# Fitting a two-helix minibinder to a bacterial lipocalin-like protein

The surface covered by this binder was made mostly of loops, rich in serine, asparagine and glycine, with acidic side chains on the neighboring strands and helices. It belonged to a bacterial lipocalin-like domain-containing protein, of which the sequence here may be a single domain. The binder had 64 residues, forming two helices joined by a loop. All structures and outcomes below came from computer prediction, and none was measured in an experiment.

Target sequence: MKTRLYLGFLVMLSFSLMSTTCDTDDDVVIDNSQTIAEIKDIAETNTWRITSYVDSGQDETNDFNNYTFTFADGGTVTASNGTDQVQGTWSVTDSSNSNDDSSSDDDIDFTISFNVPNTSNFFDLNDDWDIISYSSTTISLQDVSGGNGGTDTLVFQRNN

Starting binder: VNFFERFIYRRILSYLYREYEPLRKQKKYLKKDKKASPEEYMYVFRRYKLYRHLIRIYEKLLAQ

Here is the predicted structure of the unmutated complex.
């Protein structure tokens, strides 16, 4: 009884493995559309605060104290502390440009572009951020400079 | 601010922006340059932040 089950199971596994290998070897298509939709749904839910921002090894989190971030459907990001308000655009896109993927990874970019002068603290957030991790409560981003800037990090925590 | 102070602040800002723009480009370049020393980058980075801070101060003074 057990031996026949093993043989049937091994044949099914071998056939599935061969089919999977044949499908994946010739057509490596990375489809991030479900992950992108999930990240967008998370970011659009509730408001957010910055709990960590590291720029060139310097902790600059305090530059964003008391700011609440809203990532609206339609691509508008708003930051407000009750007296000051800045606006910009945000998006979650597949950055793998299949020809020029210089990064070692399949990239999904969390892009932030505040409409502010280059002298603003919010200008520092304008980047194509790599997503390290995401959950319903936390979005962790990074930007690896490849040089002396090291790794910049940006963490959003959900407000309720 | 009176009109003399406004004239002086505009001249200071013009100088600050002239210094800031090359620092901003140099900081951006050195941030990604594997050959540059960390000390060289941090020197430029701190000057970039300083000039940006000074610009904000004088722009605020002009807005009064």
């Amino acid at each position: 009884m057990k031996t026949r089950l093993y043989l049937g199971f091994l044949v099914m596994l071998s056939f599935s493995l061969m089919s999977t290998t044949c499908d994946t070897d010739d057509d490596v298509v990375i489809d991030n559309s479900q992950t992108i939709a999930e990240i967008k749904d998370i970011a659009e839910t509730n408001t957010w605060r910055i709990t960590s921002y590291v720029d060139s090894g310097q902790d600059e989190t305090n530059d964003f104290n008391n700011y609440t971030f809203t990532f609206a459907d339609g691509g508008t990001v708003t930051a407000s502390n009750g007296t000051d308000q800045v606006q910009g655009t945000w998006s979650v896109t597949d950055s793998s440009n299949s020809n020029d993927d210089s990064s070692s990874d399949d990239d999904i970019d969390f892009t932030i572009s505040f409409n502010v002068p280059n002298t603003s603290n919010f200008f520092d957030l304008n980047d194509d951020w790599d997503i390290i991790s995401y959950s319903s409560t936390t979005i962790s981003l990074q930007d690896v400079s490849g040089g002396n800037g090291g790794t910049d990090t940006l963490v959003f925590q959900r407000n309720n | 601010v009176n009109f003399f102070e406004r004239f002086i602040y505009r001249r200071i800002l013009s100088y600050l922006y002239r210094e800031y723009e090359p620092l901003r480009k140099q900081k951006k370049y050195l941030k990604k340059d594997k050959k540059a020393s960390p000390e060289e980058y941090m020197y430029v980075f701190r000057r970039y932040k300083l000039y940006r801070h000074l610009i904000r101060i004088y722009e605020k003074l002009l807005a009064q």

In the starting model, the binder's Tyr20, Arg24, Arg52, Ile55 and Arg56 gathered around the target loop running from Asn118 toward Asn121. The end of the binder's first helix and its connecting loop met the target's glycine-rich stretch from Ser145 to Gly149. Along the binder's second helix, Tyr41, Met42 and Phe45 covered the target's Asp55, Ser56 and Gln58, while Lys49 paired with nearby carboxylates.

Each variant was built on the incumbent, the best design up to that point, and compared with it. Edits were carried forward only when a variant became the new incumbent.

## The connecting loop and its flanking helices

With aspartate in place of Lys35, the binder was likely a better one than the starting design, and it became the incumbent. Neither side chain made steady contact with the target, although the binder's Arg52 gained a hydrogen bond to the target's Asn121. Reversing a charge in this lysine-rich loop may have eased repulsion within the binder, but the contacts offered no direct explanation.

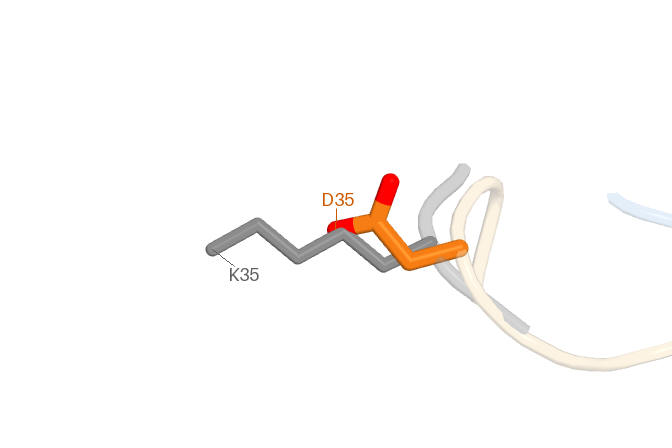
Aspartate in place of the binder's Lys35, with the old side chain gray and the new one orange; target residues, blue in these close-ups, are too distant to be drawn here. Only one of the repeated predictions is pictured each time, with dashes for its possible hydrogen bonds; a bond that most other predictions lack is treated as absent in the text.

Leucine in place of Phe45 sharply reduced predicted binding. The phenylalanine, on the second helix, had rested against the target's Asp55, Ser56 and Gln58, whereas the leucine variant could not be placed reliably on the target. Leucine is also hydrophobic, so the loss suggested that this patch called for the breadth and flatness of a ring.

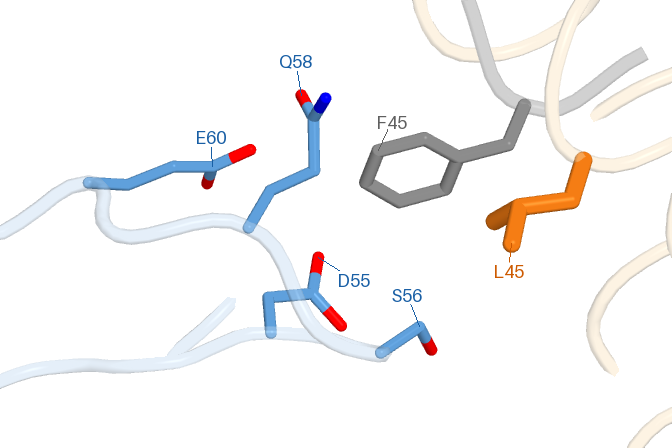
Leucine in place of the binder's Phe45, beside the target's Asp55, Ser56, Gln58 and Glu60.

When phenylalanine was put in place of Leu30, predicted binding went down. Both residues, near the end of the first helix, hydrogen-bonded to the target's Asn148 through their backbone, and the binder's Tyr48 even gained a hydrogen bond to the target's Asp124. The contacts did not account for the decline, though the bulkier ring may have fitted less well within the binder.

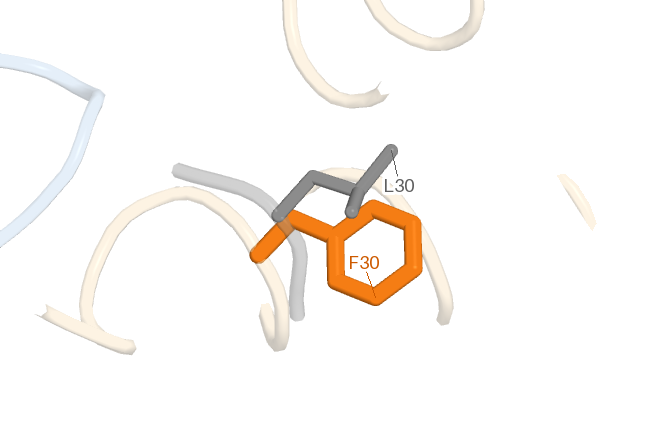
Phenylalanine in place of the binder's Leu30, with no target residue near enough to be shown.

The computed effect of glycine in place of Lys34 was favorable for binding, and this variant took over as incumbent. The lysine had only grazed the target's Gly146 and Gly147, and the glycine similarly brushed Gly147 and Asn148. The larger change lay next door, where the binder's Leu30, Lys31 and Lys32 formed backbone-to-backbone hydrogen bonds with the target's Asn148, Gly147 and Gly146, respectively.

In exchange, the binder's Lys31 stopped leaning on the target's Ser145, and its Asp33 lost a backbone hydrogen bond to the target's Asn148. Glycine can adopt backbone angles that other residues resist, which plausibly let the two main chains line up.

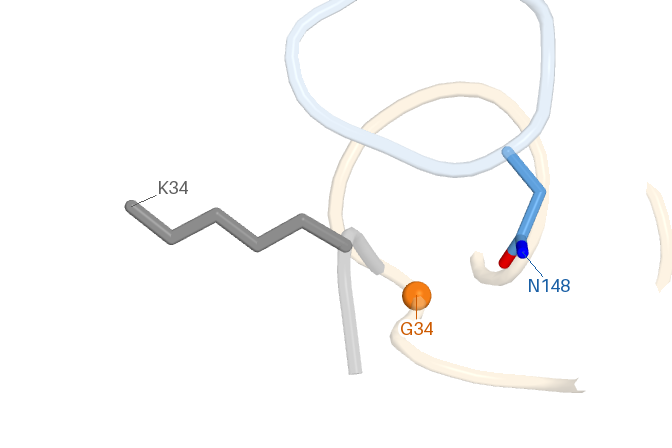
Glycine in place of the binder's Lys34, near the target's Asn148, with the old binder laid onto the new pose.

A variant with phenylalanine in place of Leu30 and isoleucine in place of Glu59 showed greatly diminished predicted binding. The leucine had paired its backbone with the target's Asn148, while the glutamate, late in the second helix, had just reached the target's Thr119. No dependable pose remained. The phenylalanine had been unfavorable alone in an earlier incumbent, but each edit's share of this larger loss was unknown.

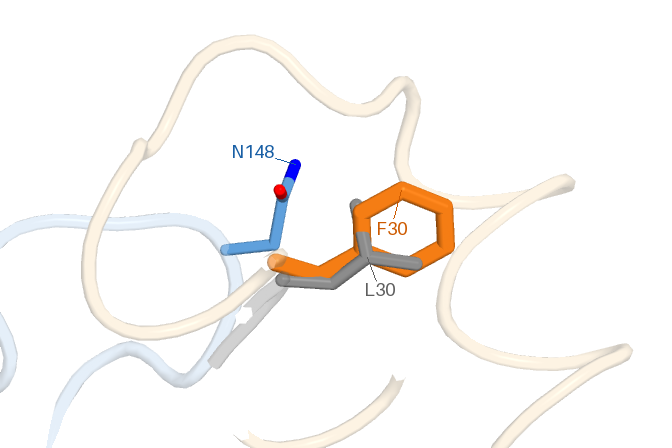
Phenylalanine in place of the binder's Leu30, near the target's Asn148, with the variant laid onto the earlier design's pose.

## The tyrosines and the loop between them

Predicted affinity with histidine in place of Tyr20 was severely compromised. From the first helix, the tyrosine had hydrogen-bonded to the backbone of the target's Asn118 and lain against Asn118 and Thr119. With histidine, the binder found no convincing position. Histidine is aromatic and can form hydrogen bonds, but it is shorter and probably could not provide the same reach and coverage.

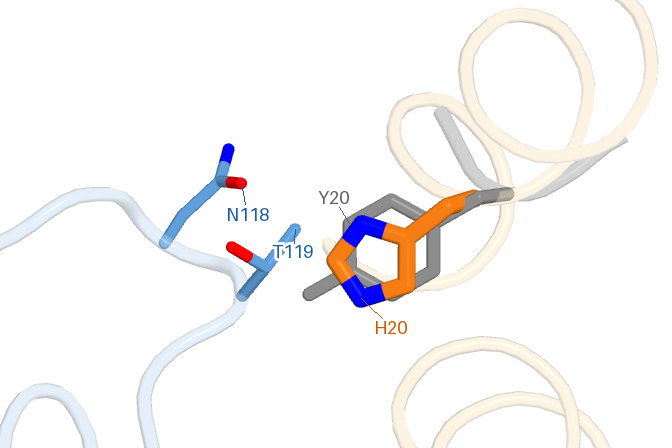
Histidine in place of the binder's Tyr20, beside the target's Asn118 and Thr119.

Glutamine in place of both Tyr41 and Ile55 made for what was likely a far poorer binder than the incumbent. The tyrosine had hydrogen-bonded to the target's Ser56 and covered Ser56, Asn148 and Gly149, bridging separate loops, while the isoleucine had sat against the target's Thr119. The variant's placement was uncertain. Flexible polar side chains may have been poor substitutes for these packing surfaces, though neither edit could be singled out.

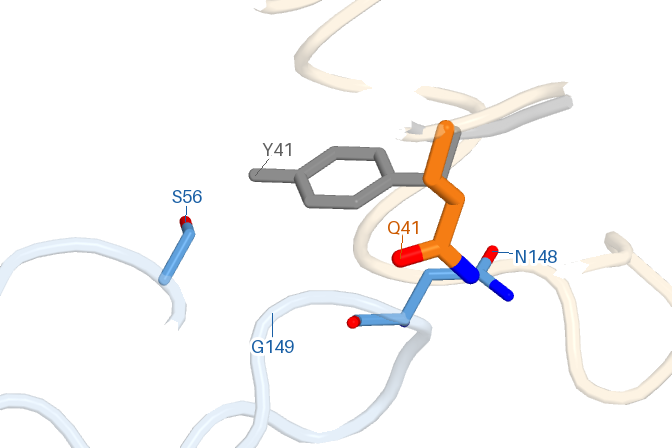
Glutamine in place of the binder's Tyr41, near the target's Ser56, Asn148 and Gly149, with the variant laid onto the earlier design's pose.

In the connecting loop, leucine in place of Asp33 reduced predicted binding. The aspartate had scarcely met the target's Gly147. The leucine gained a backbone-to-backbone hydrogen bond with the target's Asn148, but the binder's Lys32 lost its own to the target's Gly146. A small polar residue may suit this turn better than a greasy one, and a new bond at the edited position did not guarantee an overall gain.

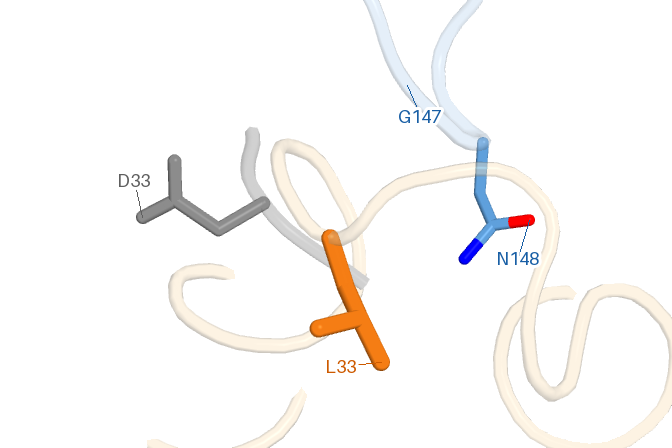
Leucine in place of the binder's Asp33, beside the target's Gly147 and Asn148.

## Along the second helix

With isoleucine in place of Ser37 and valine in place of Phe45, predicted binding fell steeply. The serine, in the connecting loop, had been in only glancing contact with the target's Asn148, whereas the phenylalanine had covered the target's Asp55, Ser56 and Gln58. The variant yielded no trustworthy complex. Given the earlier leucine result, losing the ring was the likelier cause, although the isoleucine could have contributed.

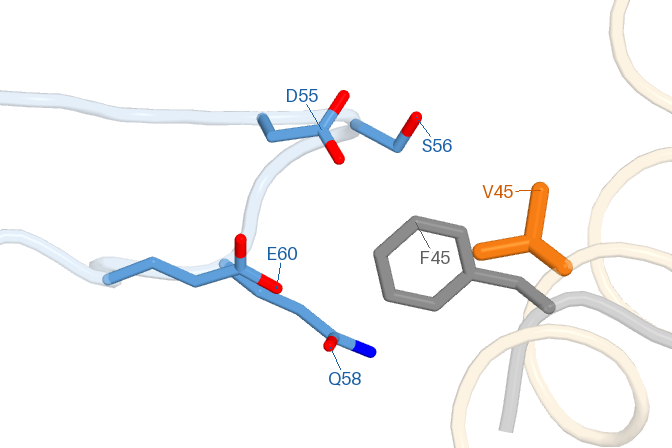
Valine in place of the binder's Phe45, beside the target's Asp55, Ser56, Gln58 and Glu60.

Glutamine in place of Arg56 was computed to be favorable for binding, giving a new incumbent. Like the arginine, it hydrogen-bonded to the backbone of the target's Thr119 and to Asn121. These partners are uncharged, so a shorter, neutral amide could apparently serve them well.

Contacts also shifted at a distance. The binder's Lys27 gained a salt bridge to the target's Asp55, its Lys31 settled against the target's Ser145 again, and its Leu30 gained a backbone hydrogen bond to the target's Asn148. The main-chain pairings that had arrived with Gly34 were lost, so the benefit may have reflected a reseating of the binder.

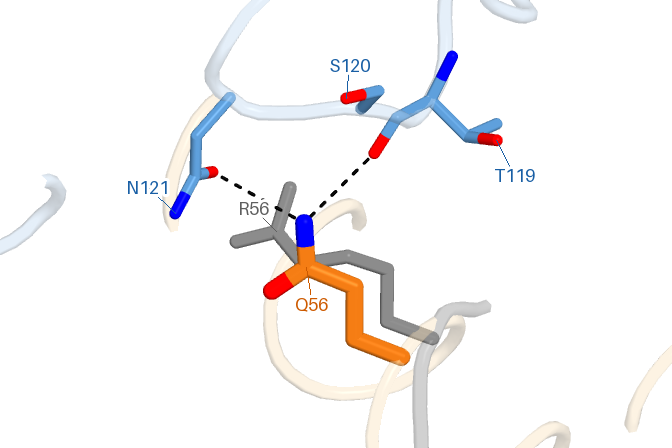
Glutamine in place of the binder's Arg56, beside the target's Thr119, Ser120 and Asn121.

With phenylalanine in place of Tyr41, predicted binding was essentially preserved, and the incumbent kept its tyrosine. The ring still lay against the target's Ser56 and Asn148, but the hydrogen bond to Ser56 and the packing on Gly149 disappeared. The binder's Lys31 also lost its backbone hydrogen bond to the target's Ser145. The ring therefore seemed to matter more than its hydroxyl.

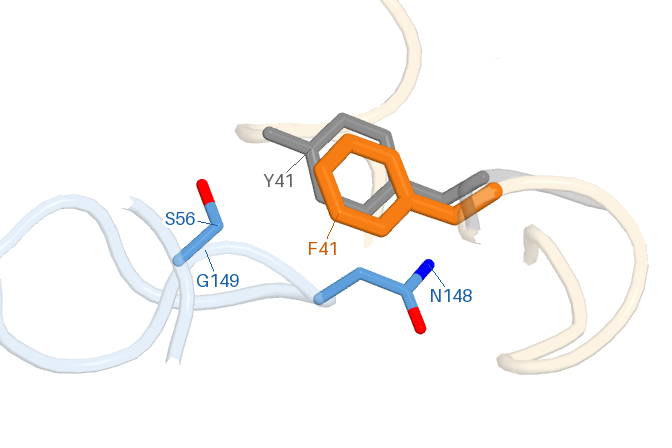
Phenylalanine in place of the binder's Tyr41, beside the target's Ser56, Asn148 and Gly149.

Expected affinity was badly compromised by asparagine in place of Tyr20 together with leucine in place of Phe45. The edits removed one ring from the target's Asn118 and Thr119 and another from its Asp55, Ser56 and Gln58, leaving no credible pose. Leucine alone had caused a comparable loss in an earlier incumbent, so this variant revealed little about the asparagine.

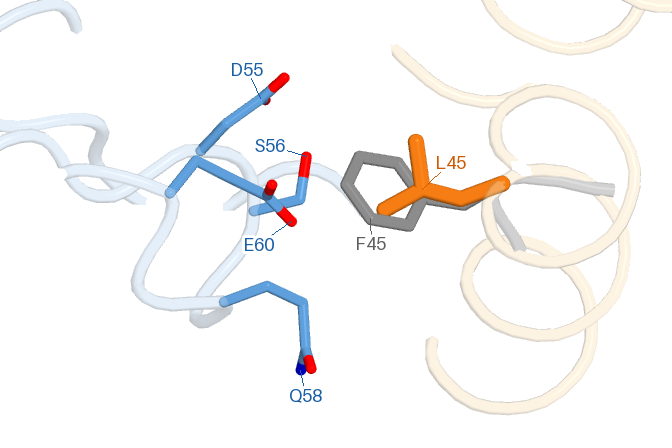
Leucine in place of the binder's Phe45, near the target's Asp55, Ser56, Gln58 and Glu60, with the variant laid onto the earlier design's pose.

## Around the target's Asn118 and the glycine-rich stretch

Alanine in place of Arg52 left a binder that was likely much poorer than the incumbent. The arginine had hydrogen-bonded to the backbone of the target's Asn118 and Ser120, lain along Thr119 and Ser120, and formed a salt bridge with Asp124. The alanine variant could not be docked with confidence, presumably because a methyl group supplies none of that reach, charge or hydrogen bonding.

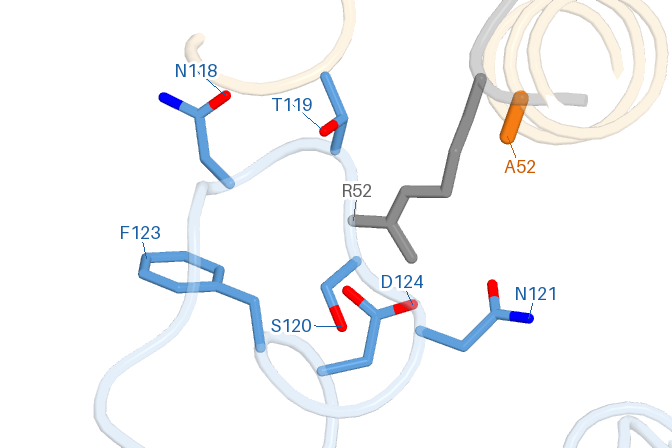
Alanine in place of the binder's Arg52, among the target's Asn118, Thr119, Ser120, Asn121, Phe123 and Asp124.

On the first helix, leucine in place of Arg24 did not appreciably alter predicted binding and was not kept. The arginine had leaned on the target's Asn118, and the leucine touched both Asn118 and Phe123. The binder's Glu21 also gained a hydrogen bond to the target's Asn118, and its Lys28 came against the target's Phe123. The positive charge appeared dispensable, but the added contacts brought no clear gain.

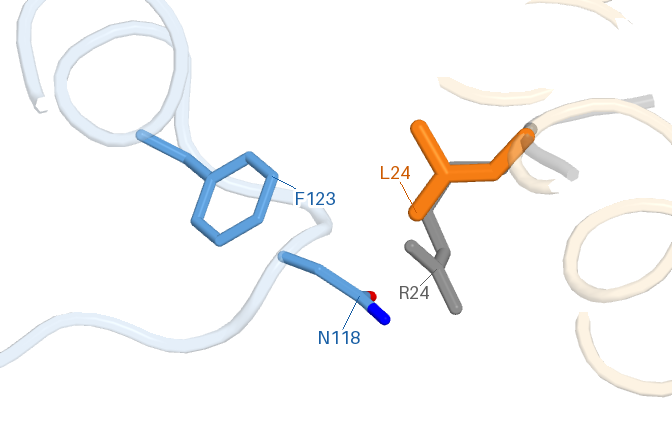
Leucine in place of the binder's Arg24, beside the target's Asn118 and Phe123.

When glutamate went in place of Lys32 and alanine in place of Glu59, modelled binding dropped a long way. The lysine had only skimmed the target's Ser145 through Gly147, and the glutamate at 59 the target's Thr119, yet the variant had no reliable pose. Such light contacts did not explain the loss. A new negative charge near an acidic surface was one possibility, but the edits were not tested separately.

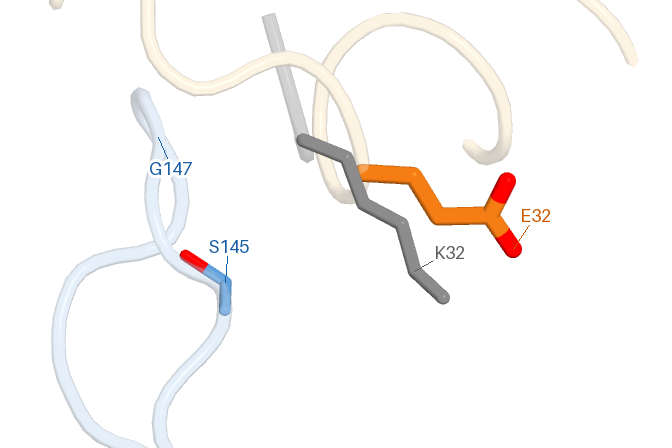
Glutamate in place of the binder's Lys32, near the target's Ser145 and Gly147, with the variant laid onto the earlier design's pose.

Isoleucine in place of Arg52, combined with phenylalanine in place of Glu59, was predicted to be strongly unfavorable for binding. The arginine's bonds to the target's Asn118, Ser120 and Asp124 were beyond any isoleucine, while the glutamate had been marginal at the target's Thr119. No convincing complex emerged. This agreed with the alanine result at position 52, although an effect of the phenylalanine could not be excluded.

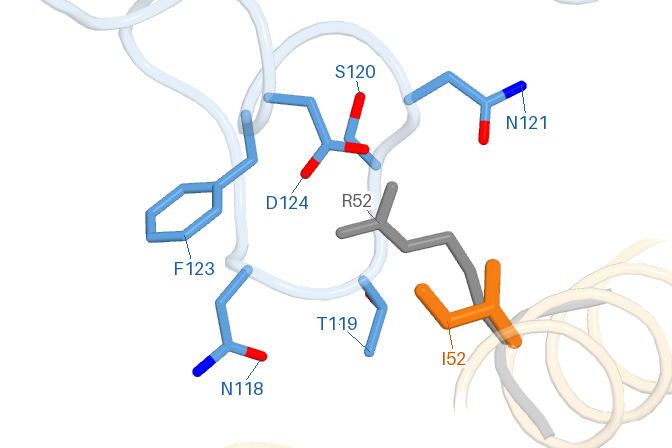
Isoleucine in place of the binder's Arg52, near the target's Asn118 through Asn121, Phe123 and Asp124, with the variant laid onto the earlier design's pose.

A variant with phenylalanine in place of Arg24 and asparagine in place of Asp33 showed enhanced predicted binding and became the incumbent. The phenylalanine kept the arginine's contact with the target's Asn118 and added the target's Phe123, a natural partner for an aromatic ring. The asparagine retained the backbone hydrogen bond that the aspartate was by then making to the target's Asn148. It also paired main chain to main chain with that residue, as did the binder's Leu30.

Neither edit could take the credit alone. Leucine at 24 had also reached the target's Phe123, and leucine at 33 had also paired with its Asn148, without either improving the prediction.

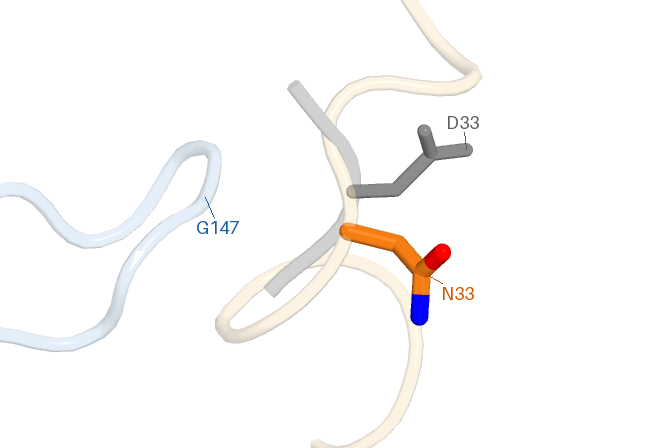
Asparagine in place of the binder's Asp33, beside the target's Gly147.

With alanine in place of Tyr20, predicted affinity was heavily compromised. The tyrosine's hydrogen bond to the backbone of the target's Asn118 and its packing on Asn118 and Thr119 gave way to an unresolved pose. As with histidine, a smaller residue apparently could not stand in for it.

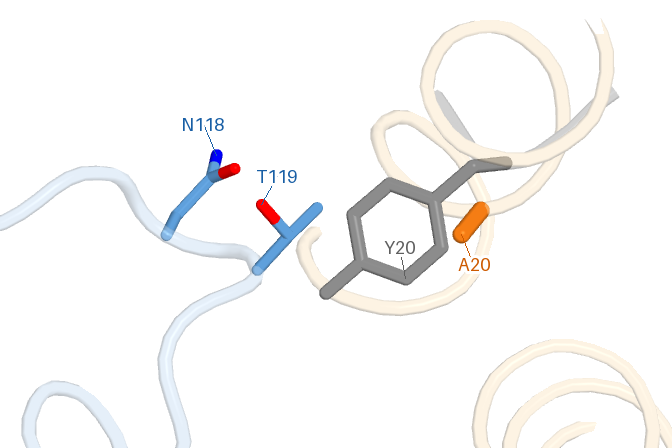
Alanine in place of the binder's Tyr20, beside the target's Asn118 and Thr119.

## The interface as a whole

The best design carried phenylalanine in place of Arg24, asparagine in place of Asp33, glycine in place of Lys34, aspartate in place of Lys35 and glutamine in place of Arg56. It was predicted to bind far better than the starting design, and its interface was modelled with confidence.

Final binder: VNFFERFIYRRILSYLYREYEPLFKQKKYLKKNGDASPEEYMYVFRRYKLYRHLIQIYEKLLAQ

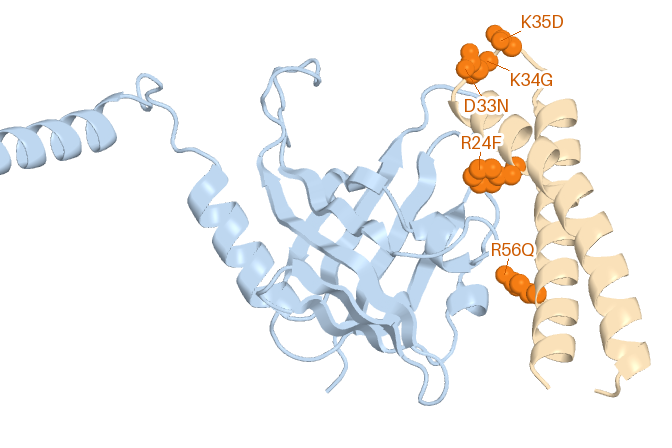
The whole final complex, with the target pale blue, the binder pale orange and the side chains that differ from the start shown as orange spheres.

The predictions favored a binder anchored by Tyr20, Phe45 and Arg52. That meant a long, hydrogen-bonding aromatic against the target's Asn118 and Thr119, a broad ring over its Asp55, Ser56 and Gln58, and a long cation reaching both its Asn118 backbone and Asp124. At binder position 41, either tyrosine or phenylalanine served, and at 56 a neutral amide was preferred to arginine. The binder's Lys27, Lys31 and Lys49 complemented the target's carboxylates, though they were never edited.

Facing the target's glycine-rich stretch, the models favored backbone contacts from a loop with glycine at binder position 34 and aspartate at 35. Asparagine at 33 and phenylalanine at 24 were favored as a pair. The predictions argued against shrinking any anchor, and against phenylalanine at 30 or leucine at 33. They also suggested caution with the binder's Glu59, since every variant that replaced it fared much worse, though always alongside another edit.